# A minibinder for the RNA-binding domain of ribonuclease 3

An arginine projects from a helix at one edge of the site, beside a stretch of strands bearing acidic and hydrophobic side chains and a loop containing a proline. This surface belongs to the target, the double-stranded RNA-binding (DRBM) domain of *Pseudomonas putida* ribonuclease 3. The binder has 86 residues and faces it with helices 3 and 4.

Target sequence: DPKTRLQEFLQSRSCELPRYEVVDIQGEPHCRTFFVECEVVLLNNKSRGQGVSRRIAEQVAAASALIALGV

Starting binder: SLSGVVERAKELMREAVAADTLLEKARRALGVLKFLQAKAGESPKLKAVMDKFRGNIKEAGAGAETDPEKAEDLVDMAKVAIRRLQ

Predicted starting complex, target first:
């Protein structure tokens, strides 16, 4: 689970936890796409993810953050 | 003006986020969305943004009392609407 991995990595570096924000929601009520940004203190740019649910979009954003961190 | 409406919505949204429970946050966020909908005729940009969310607001509002995910959706939609208007 990329959210868990990102949290554990940041805690091991004594950093604050990641911050997630839903920045857009598109589509019909039964077929929505959530767009999420993940802010990590160690990165200059927010990582992005999208998905059919808030949880999936956050997981994708966290995975992108892990890639940017080299982990 | 659009600017004045947005500043008022941001003030109301700060109060919504400050609420103690998710359900109360959602009730206040729905209030913010309804305020913006009521002002939609004052600006084409505001109308376009609120028209985009109309179906989603109705659906989440109907279920938010019993479905935490729909309550969270109302809060997120209010934040997103304000973000788009800035």

Nothing here is measured in a laboratory: the structures are computed, and each effect is judged by how a model scores the interface. Each mutant is made from, and compared with, the current lead, which at first is the starting binder. All mutations are in the binder.

## p.Asp76Tyr + p.Arg83Tyr

On helix 4, Asp76 rests against target Val22 and forms a salt bridge with Arg54, while Arg83 pairs with target Glu21 and Glu37 and lies on Val23. What happens when both become tyrosine?

Prediction: The mutant scores far below the current lead, and the model cannot place it reliably. Lost charge pairing is a likely cause, though the two mutations cannot be separated here.

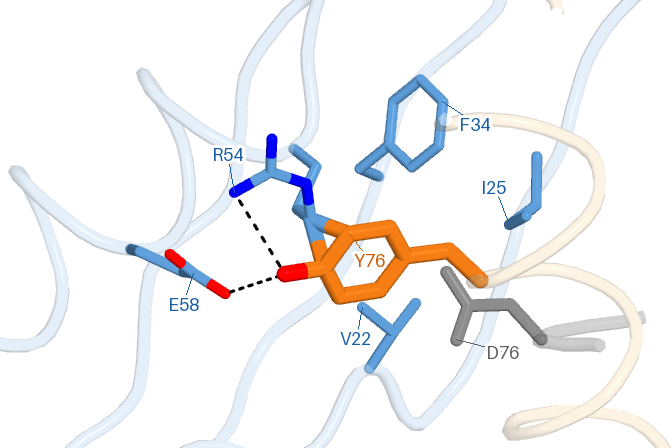
The site of p.Asp76Tyr, with the old side chain in gray, the new one in orange, and target Val22, Ile25, Phe34, Arg54 and Glu58 in blue. Throughout, dashed lines are the polar contacts of just the one model drawn; the text goes by what most predictions agree on, which may be fewer bonds.

## p.Asp73Trp

Asp73, also on helix 4, forms salt bridges with target Arg32 and Arg54. How does tryptophan fare there?

Prediction: Predicted binding is much weaker, and no dependable complex emerges. A bulky, neutral ring probably suits these arginines poorly compared with a small acid.

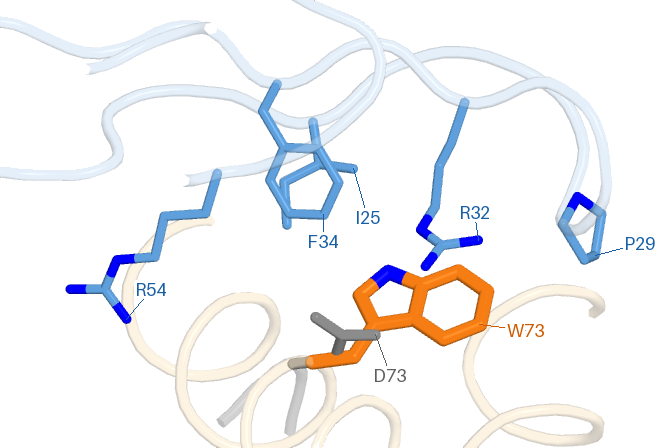
p.Asp73Trp with target Ile25, Pro29, Arg32, Phe34 and Arg54.

## p.Asp73Asn

What if Asp73, facing the same target arginines, becomes asparagine, an amide of similar shape?

Prediction: This mutation is expected to reduce affinity, and the binder's placement is uncertain. Since size hardly changes, the negative charge itself appears to matter.

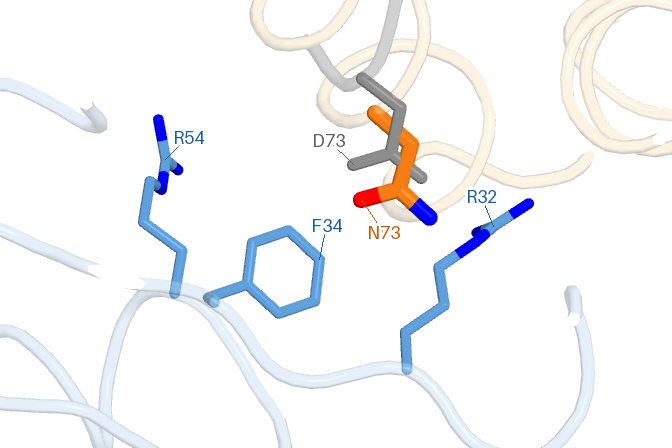
p.Asp73Asn with target Arg32, Phe34 and Arg54.

## p.Asn56Glu

On helix 3, Asn56 hydrogen-bonds to the backbone of target Gly27 and leans on Pro29 in the same loop. What does glutamate do here?

Prediction: The mutant is predicted to bind worse, with no clear docking arrangement. Glutamate is longer and cannot donate a hydrogen bond, and either difference might spoil the fit to the loop.

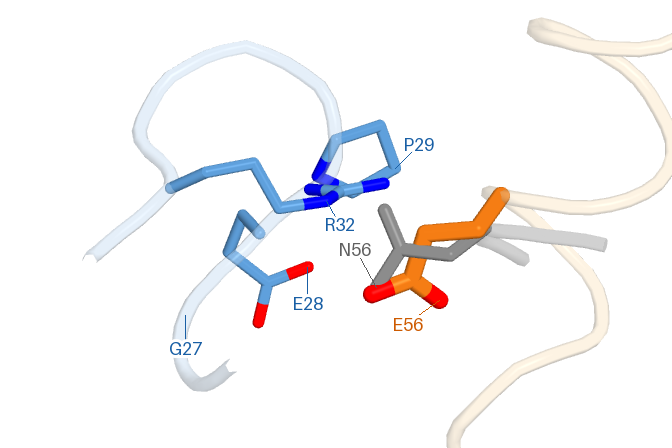
p.Asn56Glu with target Gly27, Glu28, Pro29 and Arg32.

## p.Asp76Leu

Asp76 touches both hydrophobic Val22 and charged Arg54 on the target. How does leucine compare?

Prediction: It is far inferior by the score, and its position on the target is unresolved. With Asp76 changed alone, the result suggests that hydrophobic contact cannot replace the salt bridge.

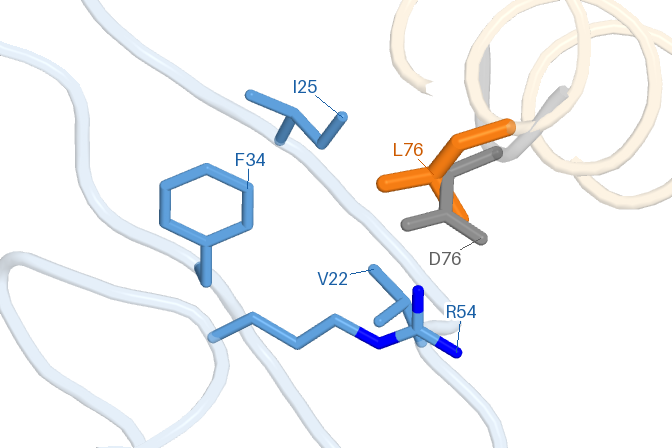
p.Asp76Leu with target Val22, Ile25, Phe34 and Arg54.

## p.Met77Leu

Met77 on helix 4 only grazes target Ile25. What follows when it becomes leucine?

Prediction: Predicted binding is stronger, and this mutant becomes the current lead. Leu77 sits against target Ile25, so its branched side chain probably fits this hydrophobic spot on the strand more snugly.

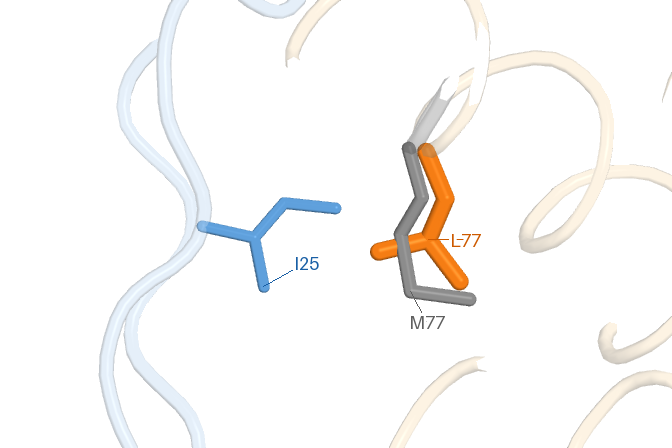
p.Met77Leu with target Ile25.

## p.Asn56Tyr

Asn56 still meets the target loop at Gly27 and Pro29. What is the effect of an aromatic ring in its place?

Prediction: The mutant is predicted to bind far worse. Tyr56 makes no lasting contact, binder Asp73 loses its salt bridge to target Arg32, and binder Val80 leaves target Val22 and Val23. The ring seems to displace the binder more widely.

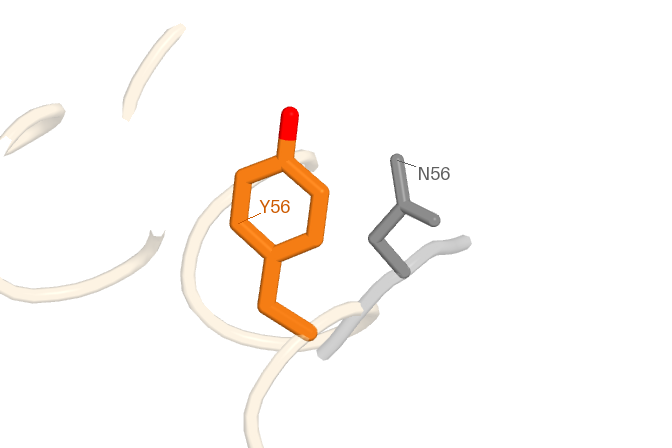
p.Asn56Tyr, with the old binder overlaid on the new pose and no target residue near enough to draw.

## p.Glu72Asp

Glu72 on helix 4 engages target Arg54 through packing, a salt bridge and a backbone hydrogen bond. Does a shorter acid change the result?

Prediction: The score is about the same, and the current lead stays. Asp72 keeps only the packing, which suggests that the polar contacts at this position add little.

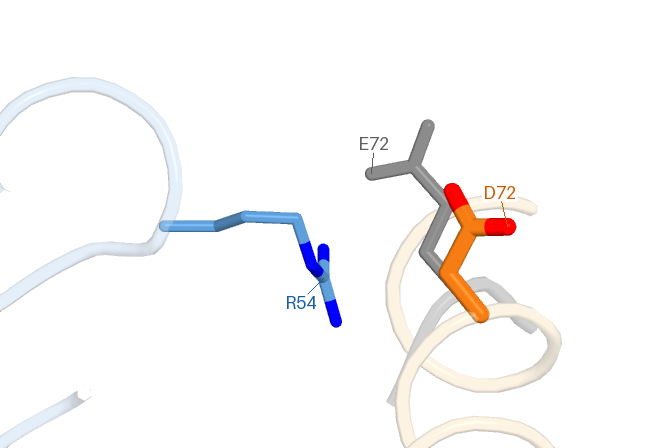
p.Glu72Asp with target Arg54.

## p.Ala60Met

Ala60 on helix 3 has no consistent contact with the target. What does the longer methionine do?

Prediction: It is expected to enhance affinity greatly, and it joins Leu77 in the current lead. Met60 lies against target Arg32, which also gains a hydrogen bond from binder Asn56 and a salt bridge from binder Glu59. Binder Asp73 now touches target Phe34. Methionine may fill a gap and hold the arginine where polar partners can reach it.

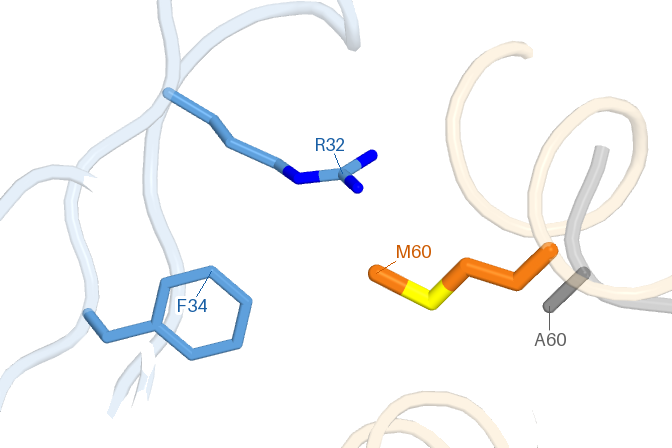
p.Ala60Met with target Arg32 and Phe34.

## p.Arg83Val

Arg83 pairs with target Glu21 and lies along Val23. How does valine perform at this end of helix 4?

Prediction: The mutant scores far below the current lead. Val83 has no stable partner, and binder Val80 loses touch with target Val22. Arginine probably supplies both the reach and the charge that this strand calls for.

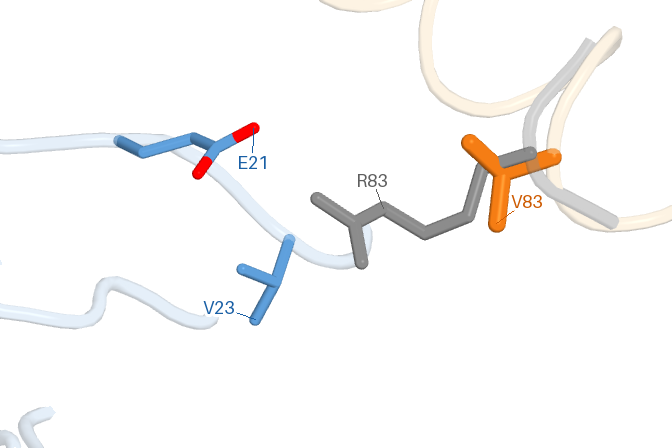
p.Arg83Val with target Glu21 and Val23.

## p.Val80Asn

Val80 on helix 4 sits against target Val22 and Asp24. What happens with a polar residue of similar size?

Prediction: Predicted binding is much weaker, and the model finds no trustworthy arrangement. A plausible reason is that the amide must shed water against the strand without gaining suitable hydrogen bonds.

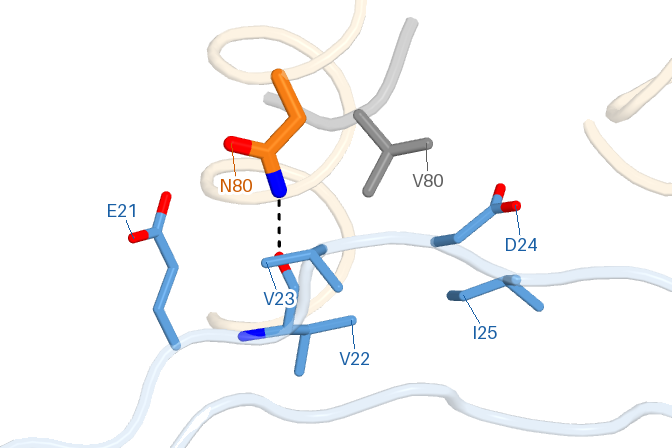
p.Val80Asn with the target strand from Glu21 to Ile25.

## p.Arg84His

Near the end of helix 4, Arg84 forms a salt bridge with target Asp24. How does histidine compare?

Prediction: The two score about equally, so Arg84 stays. His84 hydrogen-bonds to the same aspartate, which may make up for the salt bridge.

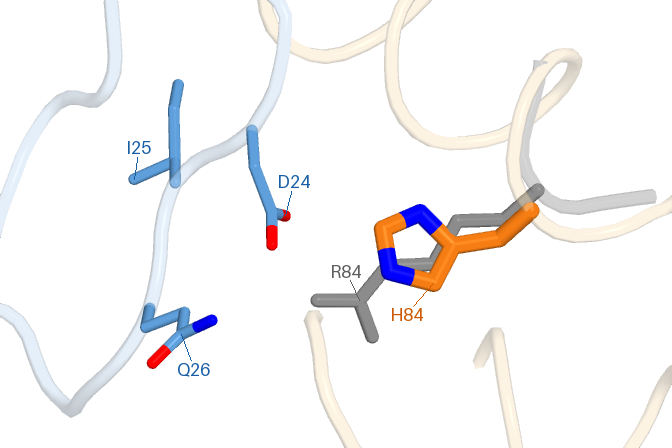
p.Arg84His with target Asp24, Ile25 and Gln26.

## p.Lys52Glu + p.Glu72Gln

In the current lead, Lys52 on helix 3 just brushes target Glu28, while Glu72 has a salt bridge and a backbone hydrogen bond with target Arg54. What comes of reversing the first charge and neutralizing the second?

Prediction: The mutant is superior by the score, and both mutations are carried forward. Glu52 lightly touches target Ile25 and Glu28, and Gln72 rests on target Arg54. Binder Glu69 gains salt bridges to target Arg54 and Arg55, and binder Arg84 gains a hydrogen bond to the backbone of target Ile25. These indirect changes may explain the result, but neither mutation can be credited alone.

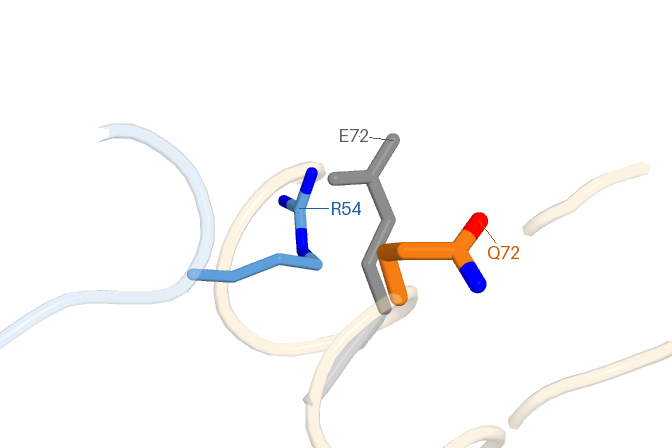
p.Glu72Gln with target Arg54.

## p.Glu59Trp

Glu59 on helix 3 contacts target Pro29 and pairs with Arg32. What does tryptophan do beside the proline?

Prediction: It is predicted to bind worse. Trp59 keeps the proline contact but lacks the salt bridge, the likely cost. Binder Lys70 is no longer close to the like-charged target Arg32, but any relief is evidently insufficient.

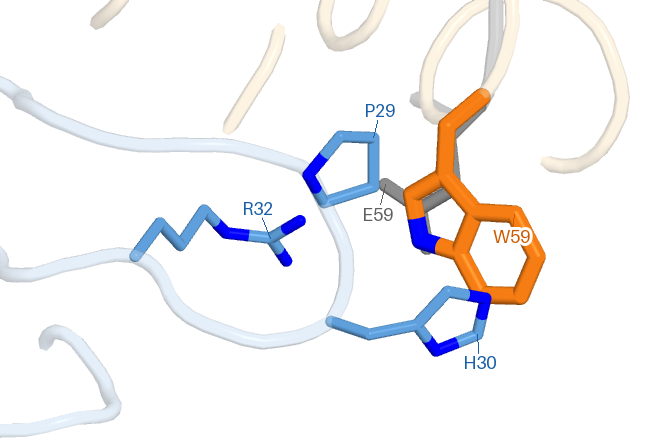
p.Glu59Trp with target Pro29, His30 and Arg32.

## p.Glu69Asp

Glu69 on helix 4 pairs with target Arg54 and Arg55. What is the effect of shortening it?

Prediction: Expected affinity is essentially unchanged, and Glu69 is retained. Asp69 reaches the same arginines, so either length of acid appears adequate.

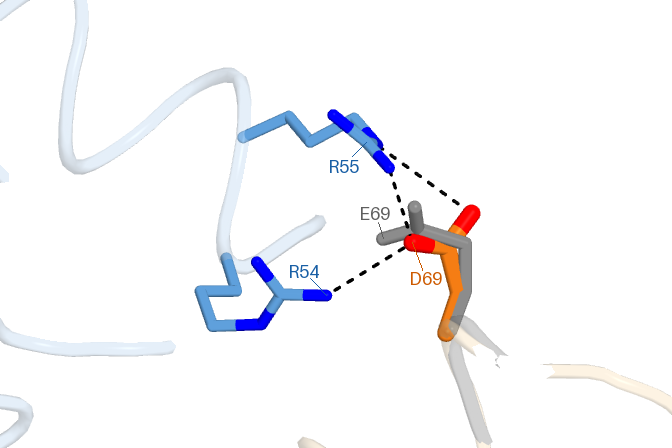
p.Glu69Asp with target Arg54 and Arg55.

## p.Gln72Leu + p.Asp76Ile

Gln72 rests on target Arg54, and Asp76 pairs with that arginine while touching target Val22. What if both become hydrophobic?

Prediction: The pair is expected to reduce affinity sharply. Both new residues touch target Arg54, and Ile76 still meets Val22, but its position no longer supplies a salt bridge. Binder Glu69 gains a backbone hydrogen bond to target Arg54 and loses its pairing with Arg55. The earlier p.Asp76Leu result points to the missing aspartate, although Leu72 may contribute.

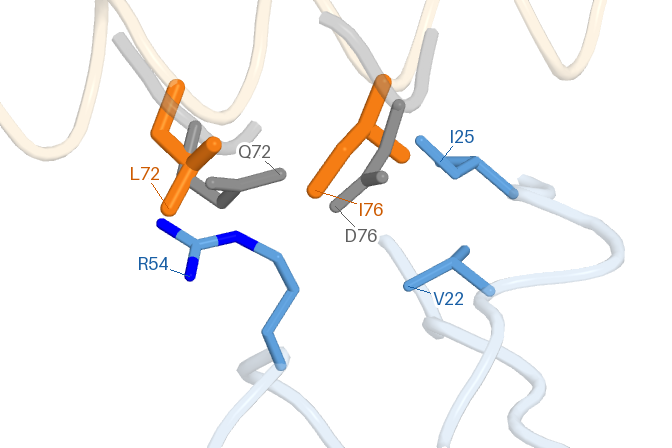
p.Gln72Leu + p.Asp76Ile with target Val22, Ile25 and Arg54.

## p.Ala18Ser + p.Asn56Gln

Ala18 on helix 1 has no regular target contact. Asn56 now hydrogen-bonds to target Arg32 and the Gly27 backbone and touches Pro29. How do serine and a longer amide fare?

Prediction: This mutant is far inferior by the score. Ser18 stays out of contact, and Gln56 keeps the asparagine's interactions and adds packing against target Arg32. Binder Glu69 loses its salt bridge to target Arg55, but the contacts do not readily explain so large a drop.

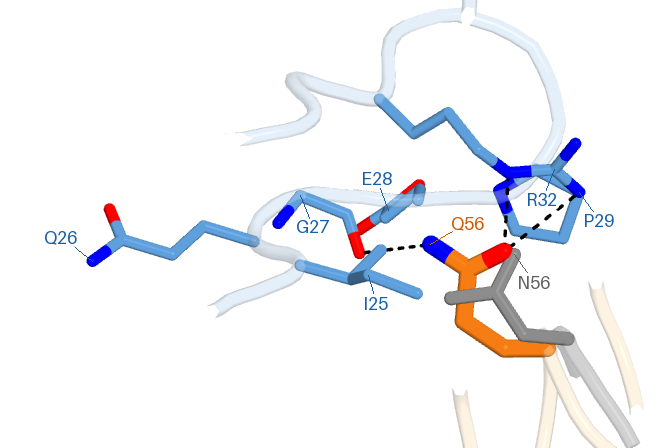
p.Asn56Gln with target Ile25 through Pro29 and Arg32.

## p.Asn56Arg

What happens if Asn56, set among target Gly27, Pro29 and Arg32, becomes arginine?

Prediction: Predicted binding is far weaker. Arg56 hydrogen-bonds to the backbone of target Ile25 instead and presses against the positively charged Arg32. Binder Glu69 loses target Arg55, binder Arg84 loses its bond to target Ile25, and binder Lys70 is no longer near target Arg32. Excess length and charge repulsion probably both contribute.

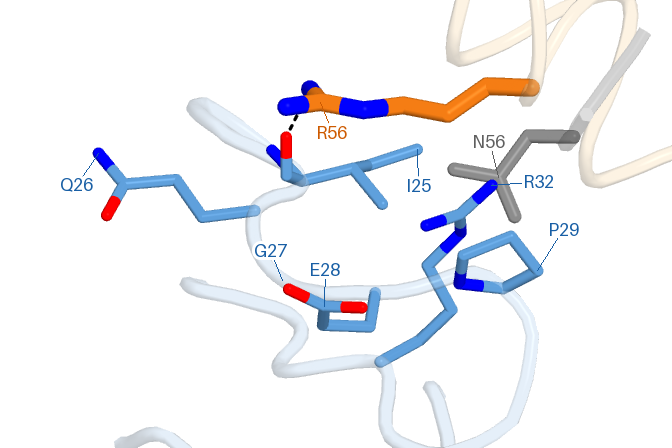
p.Asn56Arg with target Ile25 through Pro29 and Arg32.

## p.Gly55Tyr

Gly55 on helix 3 makes only glancing contact with target Glu28 and Pro29. What does adding a tyrosine ring do?

Prediction: The mutant scores about level with the current lead and is not kept. Tyr55 lies against both loop residues, so added contact need not mean stronger predicted binding.

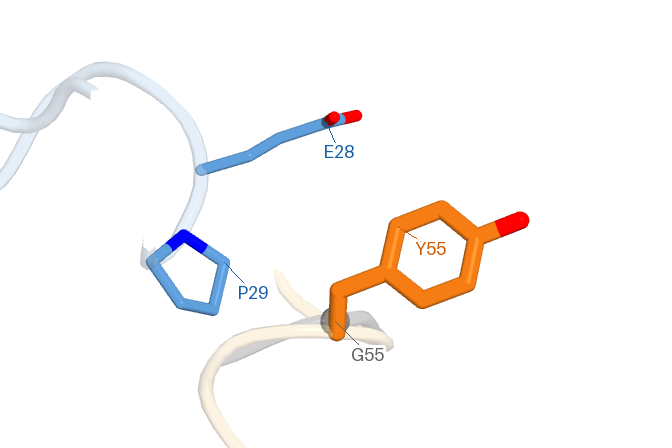
p.Gly55Tyr with target Glu28 and Pro29.

## p.Lys52Glu + p.Ala60Met + p.Glu72Gln + p.Met77Leu

The best design overall carries these four mutations. It scores far above the starting binder, and its interface is modelled with confidence.

Final sequence: SLSGVVERAKELMREAVAADTLLEKARRALGVLKFLQAKAGESPKLKAVMDEFRGNIKEMGAGAETDPEKAQDLVDLAKVAIRRLQ

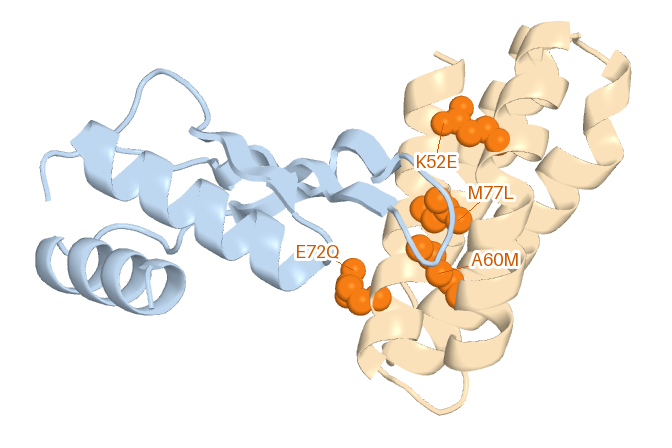
The whole final complex, with the target in pale blue, the binder in pale orange and the side chains that differ from the start as orange spheres.

## What this target wants from a binder

The predictions favor a helix 4 whose chemistry follows the surface beneath it. Asp73 and Asp76 supply negative charge to target Arg54, with either acid at position 69 reaching Arg54 and Arg55. Leu77 and Val80 provide branched hydrophobic side chains for target Ile25 and Val22, and the long, positive Arg83 reaches target Glu21.

On helix 3, they favor the compact Asn56 against the target loop and Glu59 opposite target Arg32. They also strongly favor methionine over alanine at position 60, apparently because it helps organize the contacts around that arginine. Binder positions 55, 72 and 84 tolerate some variation, and Glu52 with Gln72 is supported only as a pair.

The changes to avoid, according to the predictions, are removing the charge at binder positions 59, 73, 76 or 83, putting a polar amide at 80, and replacing Asn56 with a larger residue.